A minibinder for the phosphohistidine phosphatase SixA

The target is the phosphohistidine phosphatase SixA from Bacteroidota. All structures here are computed models, so every effect on binding is a prediction, not a measurement.

Target sequence: MKTLYIVRHAKSSWDYPELSDHERPLLEKGKKRTKLVAGYLQENNIRIDRIISSHAVRAFETTKIIAAEINYPEDEIRISEDIYYGDADSLFYHLFKLPEKIQSVMLVGHNPTFTYFANSFLKKEIEWLPTSGIVCIEFKTDKWEKLHNAKKTVKFVITPKMMHNN

Starting design, 70 residues: SREERIRRFLEREVEAEFRDANGTYEILKIKLIDAEDLMYRVTVQFRDANDPDEPPEIWFLFLEVDESKL

This is the structural model for those sequences.
């Protein structure tokens, strides 16, 4: 059994035009929402064997908040620029090279790629994976390279919504 | 009451999310998770019309209530 958590980073700021896109920081409301979402994971005793984050500041900061809430060591978080620059094939590549002993993995990254990737598993498609949103997929297999042929079950979807945009 | 107005608001937000989905949904639970921002977690079960024998999807809508809109 292999478990995949697909996470879009928290809401980030556009108030720093001097920063490059990958350097944009999180908004405080985005941090608070992420803590609430991660609190749900902690309440349900969800353990994650591997966390791989985009190198973008907003993704890594989101990942640190989640890791803290679920007691995942911050220094064990893996960073990948391919998650920032790549497409869905890049995401599958990261999964396929995981050691067999890893049973669960969290990927933290960006739209539009993460919406397309999540929709490939969902029965009710989402138009746009919201910030701090999580899709959890369970694959009935013992090998990461066999994901394409495995029976897939959507375990849950978390969609944070706001009284105004994301 | 205020609680009834909040419930109706949350129910309308869930209906809007699933209005165009090809299936049925059921609200299983509504829980206040942050009193400062009036944030609620609404647990929704969704069953795809094309796969009625498959296990339903479980959705968690984290909804902030704006009292000015009640």
């Amino acid at each position: 059994m292999k478990t995949l958590y697909i996470v879009r980073h928290a809401k980030s700021s556009w108030d720093y035009p001097e920063l490059s896109d990958h350097e944009r920081p999180l908004l405080e409301k985005g941090k608070k929402r992420t803590k609430l979402v991660a609190g749900y994971l902690q309440e349900n005793n969800i353990r994650i064997d591997r966390i791989i984050s985009s190198h973008a500041v907003r993704a890594f900061e989101t990942t640190k908040i989640i890791a803290a809430e679920i007691n995942y060591p911050e220094d064990e978080i893996r960073i990948s620029e391919d998650i920032y620059y790549g497409d869905a094939d890049s995401l599958f590549y990261h999964l396929f090279k995981l050691p067999e002993k890893i049973q669960s993995v969290m990927l933290v990254g960006h739209n539009p790629t993460f919406t397309y990737f999540a929709n490939s598993f969902l029965k009710k498609e989402i138009e746009w994976l919201p910030t701090s949103g999580i899709v959890c997929i369970e694959f009935k297999t013992d090998k990461w390279e066999k994901l394409h042929n495995a029976k897939k079950t959507v375990k849950f979807v978390i969609t944070p919504k706001m009284m105004h945009n994301n | 009451s205020r609680e009834e107005r909040i419930r109706r608001f949350l129910e309308r937000e869930v209906e809007a999310e699933f209005r165009d989905a090809n299936g049925t949904y059921e609200i299983l639970k509504i829980k206040l998770i942050d009193a400062e921002d009036l944030m609620y977690r609404v647990t929704v079960q969704f069953r795809d019309a094309n796969d009625p024998d498959e296990p339903p999807e479980i959705w968690f809508l984290f909804l902030e209530v704006d009292e000015s809109k009640l």

The binder's third strand pairs with target residues 157–161 through backbone hydrogen bonds. On one side of this strand, binder Phe60 and Phe62 share a surface that includes target Leu36, Val37, Tyr40 and Ile158. On the other, binder Glu17, Phe18, Ala21, Phe46 and Trp59 surround target Lys124. Acidic binder side chains meet further target lysines nearby. Each variant is compared with its parent sequence, the best design so far, and all substitutions are in the binder.

1. Glu17→Thr + Glu57→Asn + Phe62→Tyr. Glu17, in the helix, forms salt bridges with target Lys124 and Lys161. On the third strand, Glu57 hydrogen-bonds to the backbone of target Lys123, and Phe62 lies against target Leu36, Val37, Ile158 and Pro160. Predicted binding is much weaker. No reliable pose emerges; lost polar contacts or a hydroxyl among nonpolar groups could be responsible.

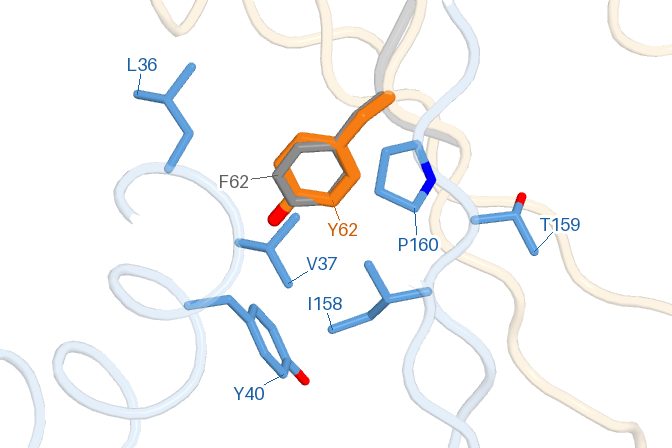
Phe62→Tyr, with the old side chain gray, the new one orange, and target residues, including Leu36, Val37, Ile158 and Pro160, blue. The close-ups each come from a single predicted structure, whose polar contacts are dashed; a bond that most other predictions lack is treated as absent in the text.

2. Asp34→Trp + Glu64→Met. Asp34, on the first strand, pairs with target Lys32 and touches target Leu36; Glu64, on the third, pairs with target Lys29 and touches target Met163. The predicted effect is strongly negative. The binder's placement becomes uncertain, perhaps because neither hydrophobic replacement can form a salt bridge.

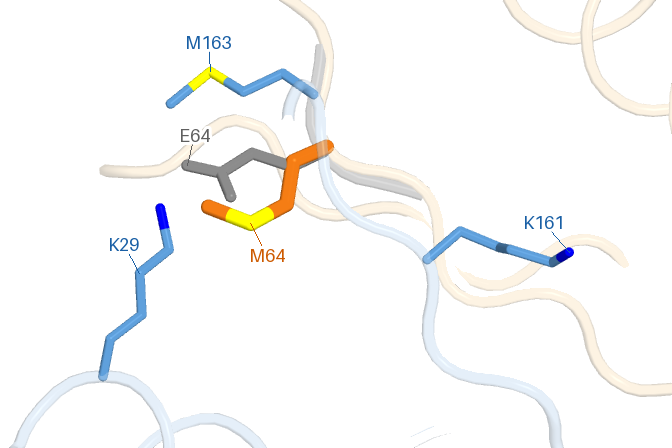
Glu64→Met, overlaid on the parent's pose, with target Lys29, Lys161 and Met163.

3. Lys31→Met + Glu57→Gly. Lys31, on the first strand, has no persistent target contact, while Glu57 lies against target Lys123 and Val154. This variant is expected to be a much weaker binder. Met31 finds no partner, and Gly57 only grazes target Val154. Glycine gives up the side-chain hydrogen bond and may also loosen the strand.

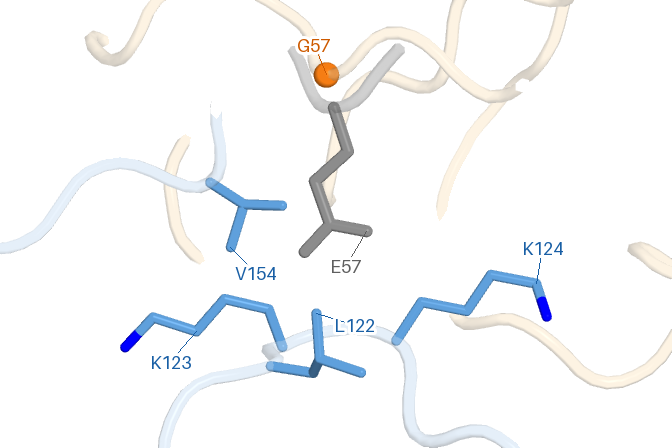
Glu57→Gly beside target Leu122, Lys123, Lys124 and Val154.

4. Glu17→Gln + Asp37→Tyr. Glu17 pairs with target Lys124 and Lys161, and the loop residue Asp37 with target Lys32. The variant is predicted to bind far more weakly, and its contacts cannot be assigned. Both replacements remove negative charge facing lysines, a plausible cause.

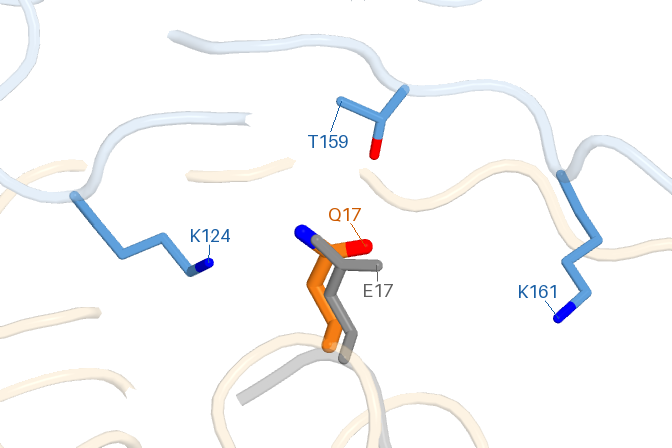
Glu17→Gln with target Lys124, Thr159 and Lys161.

5. Asp34→Tyr + Asp37→Glu + Glu54→Lys. Both aspartates pair with target Lys32, while Glu54, in a loop, brushes target Lys123 and Lys151. Predicted binding is much weaker, with no dependable pose. Losing one acid and reversing the charge of another probably suits this basic surface poorly.

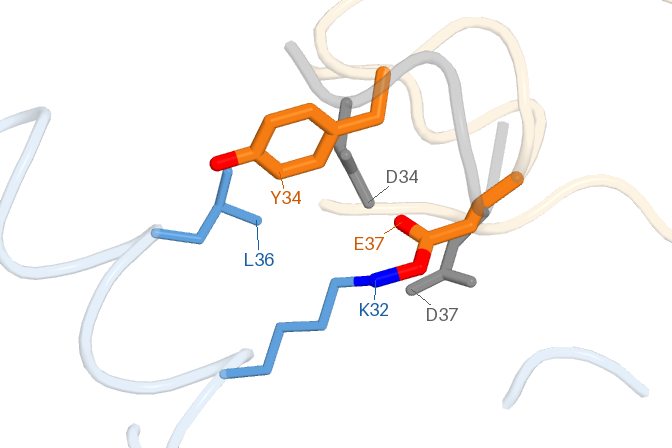
Asp34→Tyr + Asp37→Glu near target Lys32 and Leu36.

6. Glu36→Leu + Glu57→Asp. Glu36 reaches from a loop to target Lys32, and Glu57 bonds to the backbone of target Lys123. The predicted effect is negative. Leu36 makes no lasting contact. Asp57 still touches target Lys123 and Val154 but trades the hydrogen bond for a salt bridge to that lysine, which apparently does not cover the combined losses.

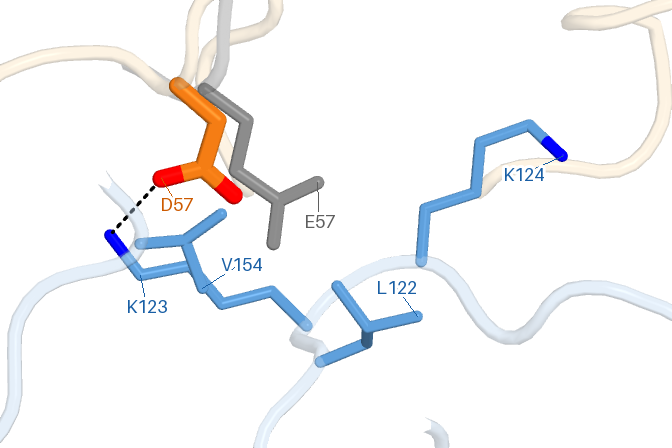
Glu57→Asp beside target Leu122, Lys123, Lys124 and Val154.

7. Pro55→Val + Phe60→His. Pro55, in a loop, has no regular partner; Phe60, on the pairing strand, rests against target Tyr40, Phe156 and Ile158. Predicted binding is stronger, and this variant becomes the parent sequence. Val55 touches target Thr153. His60 loses contact with target Phe156 but preserves the strand pairing and hydrogen-bonds to target Tyr40. A polar ring may suit the tyrosine hydroxyl, although either substitution could supply the gain.

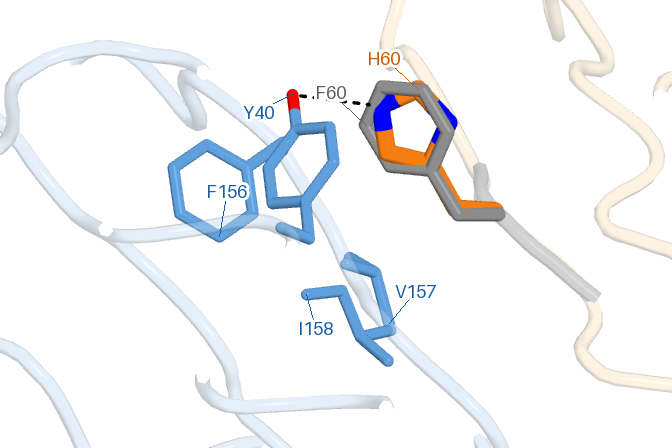
Phe60→His with target Tyr40, Phe156, Val157 and Ile158.

8. Phe18→Ile + Ile33→Glu. Phe18, in the helix, lies against target Lys124, and Ile33, on the first strand, skims target Leu36. The variant is expected to be a far weaker binder. Ile18 hardly reaches the lysine, and binder Glu17 loses its hold on it. Glu33 sits near target Glu43, so charge repulsion may compound a disturbed lysine site.

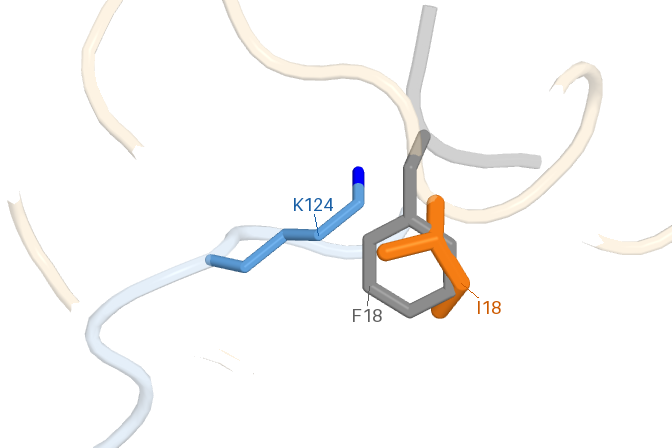
Phe18→Ile beside target Lys124.

9. Met39→Ala + Trp59→Tyr. Met39, on the second strand, touches target Leu36; Trp59, on the third, spans target Lys124, Ile126, Val157 and Thr159. The predicted effect is strongly negative. No trustworthy pose results, but both side chains shrink and would probably bury less nonpolar surface.

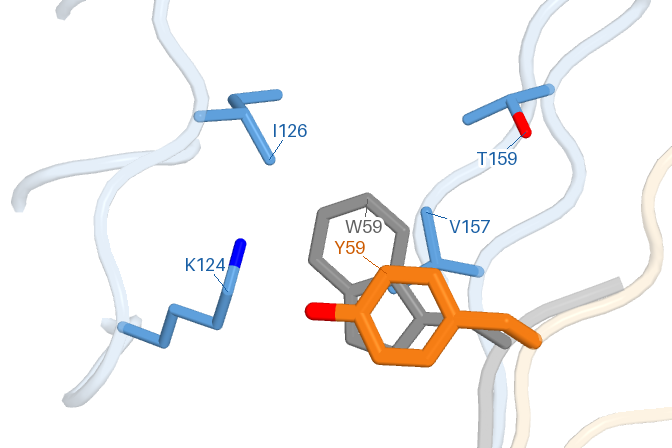
Trp59→Tyr with target Lys124, Ile126, Val157 and Thr159.

10. Glu57→Lys + Leu63→Met. Glu57 bonds to the backbone of target Lys123, and Leu63, farther along the strand, leans on target Lys161. Predicted binding is much weaker, and the binding geometry is unresolved. A lysine side chain cannot accept that hydrogen bond and may be repelled by the target's lysines.

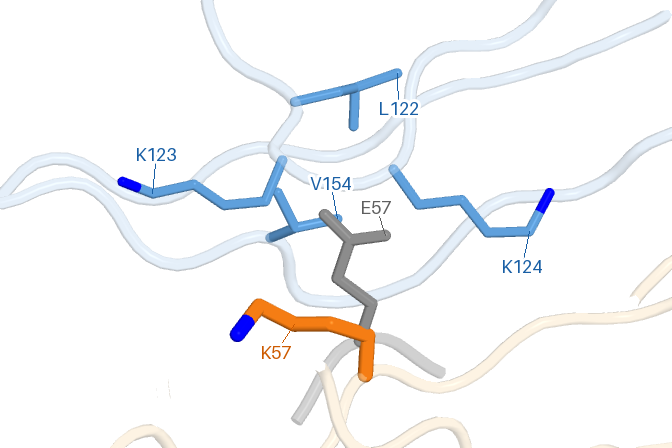
Glu57→Lys beside target Leu122, Lys123, Lys124 and Val154.

11. Glu54→Ile + Pro56→His. In the parent sequence, loop residue Glu54 pairs with target Lys151, and Pro56 grazes target Val154. Predicted binding is essentially unchanged, and the parent sequence is kept. Ile54 has no stable contact, and His56 remains marginal. Binder Met39, Asp51 and Val55 also lose interactions, suggesting that these contribute little or are offset in ways the contacts do not reveal.

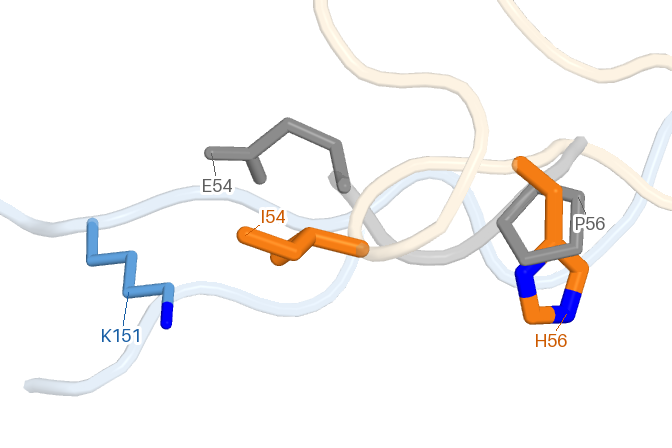
Glu54→Ile + Pro56→His with target Lys151.

12. Glu13→Tyr + Glu57→Pro. Glu13, in the helix, just reaches target Lys161; Glu57 contacts target Lys123 and Val154. The variant is predicted to bind more weakly. Tyr13 meets target Met163, Pro57 retains only target Val154, and binder Ile58 adds a backbone hydrogen bond to target Lys155. The gains seem outweighed by the loss of Glu57's hydrogen bond and of some packing at binder Glu17, Met39 and Phe46.

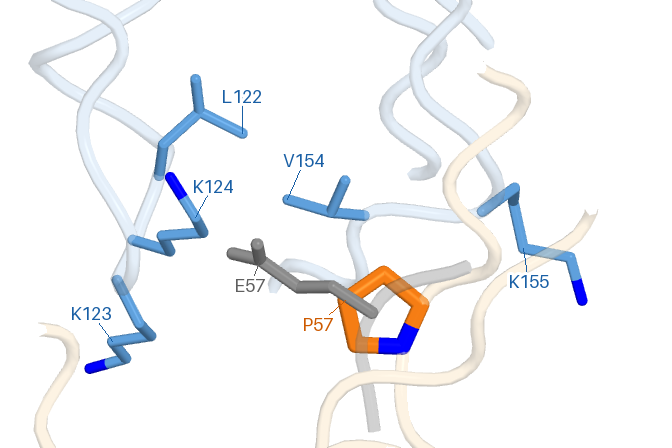
Glu57→Pro near target Lys123, Lys124, Val154 and Lys155.

13. Phe18→Leu + Phe62→Tyr + Leu63→Glu. Phe18 touches target Lys124, Phe62 the nonpolar patch around target Leu36, and Leu63 target Lys161. Predicted binding is far weaker. Leu18 still meets its lysine, but binder Glu17 disengages from it. Tyr62 loses target Leu36 and the backbone bond to target Thr159, while Glu63 scarcely reaches target Lys161. Disruption on both sides of the strand is the likely cause.

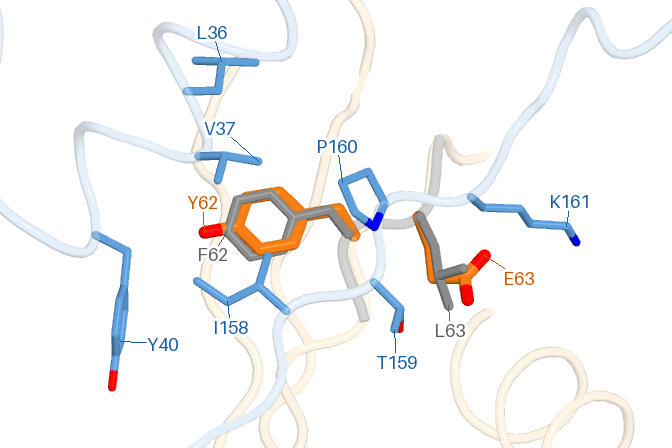
Phe62→Tyr + Leu63→Glu with target Leu36, Val37, Ile158, Pro160 and Lys161.

14. Phe18→Leu + Ile58→Val. Phe18 flanks target Lys124, and Ile58 pairs through its backbone with target Val157. The predicted effect is strongly negative. Both replacements keep these contacts, yet binder Glu17 loses its packing and salt bridge with the lysine, and binder Met39 leaves target Leu36. The Phe18 ring may help position its neighbors, though its role is not isolated.

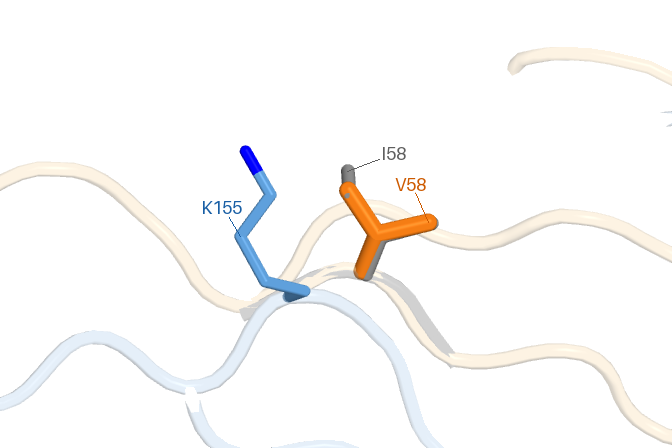
Ile58→Val beside target Lys155.

15. Phe18→Thr + Arg41→Asn. Phe18 adjoins target Lys124; Arg41, on the second strand, lies against target Tyr40 and pairs with target Glu43. This variant is expected to be a weaker binder. Thr18 still touches the lysine, but the short, neutral Asn41 only brushes the tyrosine. Lost salt bridges at binder positions 17 and 41 probably outweigh a new one from Glu54 to target Lys123.

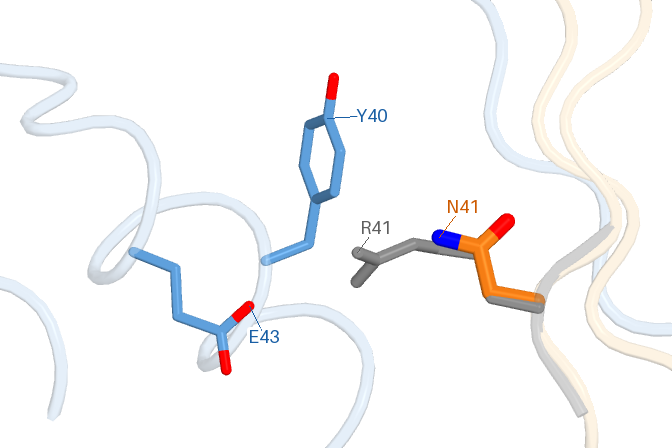
Arg41→Asn with target Tyr40 and Glu43.

16. Glu3→Gln + Met39→Val + Asp51→Tyr. Glu3, in the helix, has no persistent contact, Met39 touches target Leu36, and loop residue Asp51 pairs with target Lys123. The variant is predicted to bind more tightly and becomes the parent sequence. Gln3 stays unengaged, and Val39 keeps the leucine contact. Tyr51 rests on target Lys123, while binder Glu54 switches to that lysine from target Lys151. A ring and an acid may suit lysine's carbon chain and charged tip, and valine favors strands, but the contributions cannot be separated.

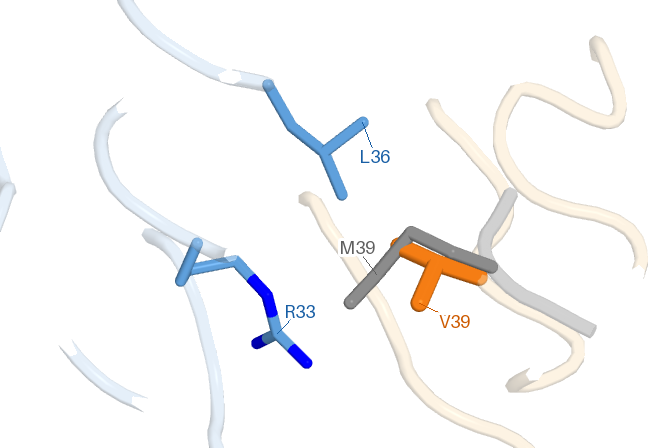
Met39→Val near target Arg33 and Leu36.

17. Phe46→Ile + Glu54→Leu. Phe46, on the second strand, borders target Lys124, and Glu54 pairs with target Lys123. Predicted binding is much weaker. Leu54 touches target Lys123 without a salt bridge. Ile46 hardly reaches target Lys124, and binder Glu17 loses its polar bonds there, suggesting that both lysines are less well held.

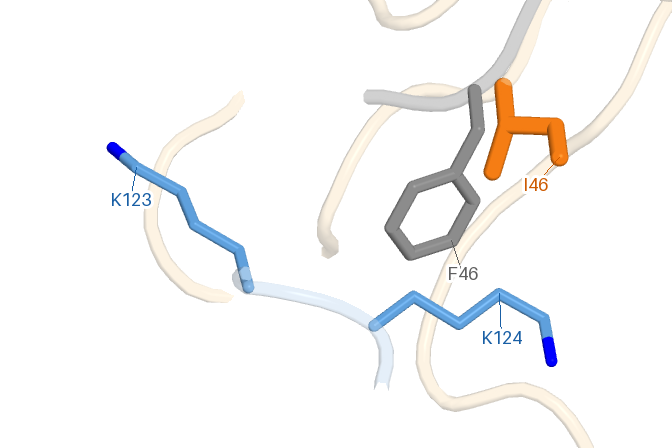
Phe46→Ile beside target Lys123 and Lys124.

The best design is variant 16, carrying Glu3→Gln + Met39→Val + Asp51→Tyr + Pro55→Val + Phe60→His. Its predicted binding is much stronger than that of the starting design, and its interface is modeled with confidence.

Final sequence: SRQERIRRFLEREVEAEFRDANGTYEILKIKLIDAEDLVYRVTVQFRDANYPDEVPEIWHLFLEVDESKL

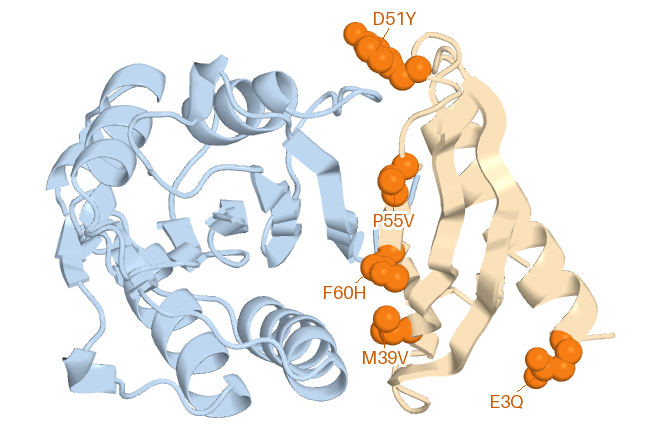
The final complex, with the target pale blue, the binder pale orange and side chains that differ from the start as orange spheres.

The predictions favor a binder strand paired with target residues 157–161, carrying a broad aromatic at position 59 and a nonpolar ring at 62. At binder position 60, histidine offers both packing and a hydrogen bond to target Tyr40, while valine suffices at 39. Around target Lys124, the favored arrangement is binder Glu17 supported by the rings of Phe18, Phe46 and Trp59. Target Lys123 is well served by binder Glu57 at its backbone, with Tyr51 and Glu54 alongside. Acids at binder positions 34, 36, 37 and 64 complement target Lys29, Lys32 and Arg33, and binder Arg41 complements target Glu43.

The predictions disfavor variants that shrink the rings around target Lys124, add a hydroxyl at binder position 62, replace Glu57, or remove the acids facing target Lys29 and Lys32. Because every variant combines substitutions, these preferences are inferences, best supported at binder positions 18 and 57, where several different replacements all accompany weaker predicted binding.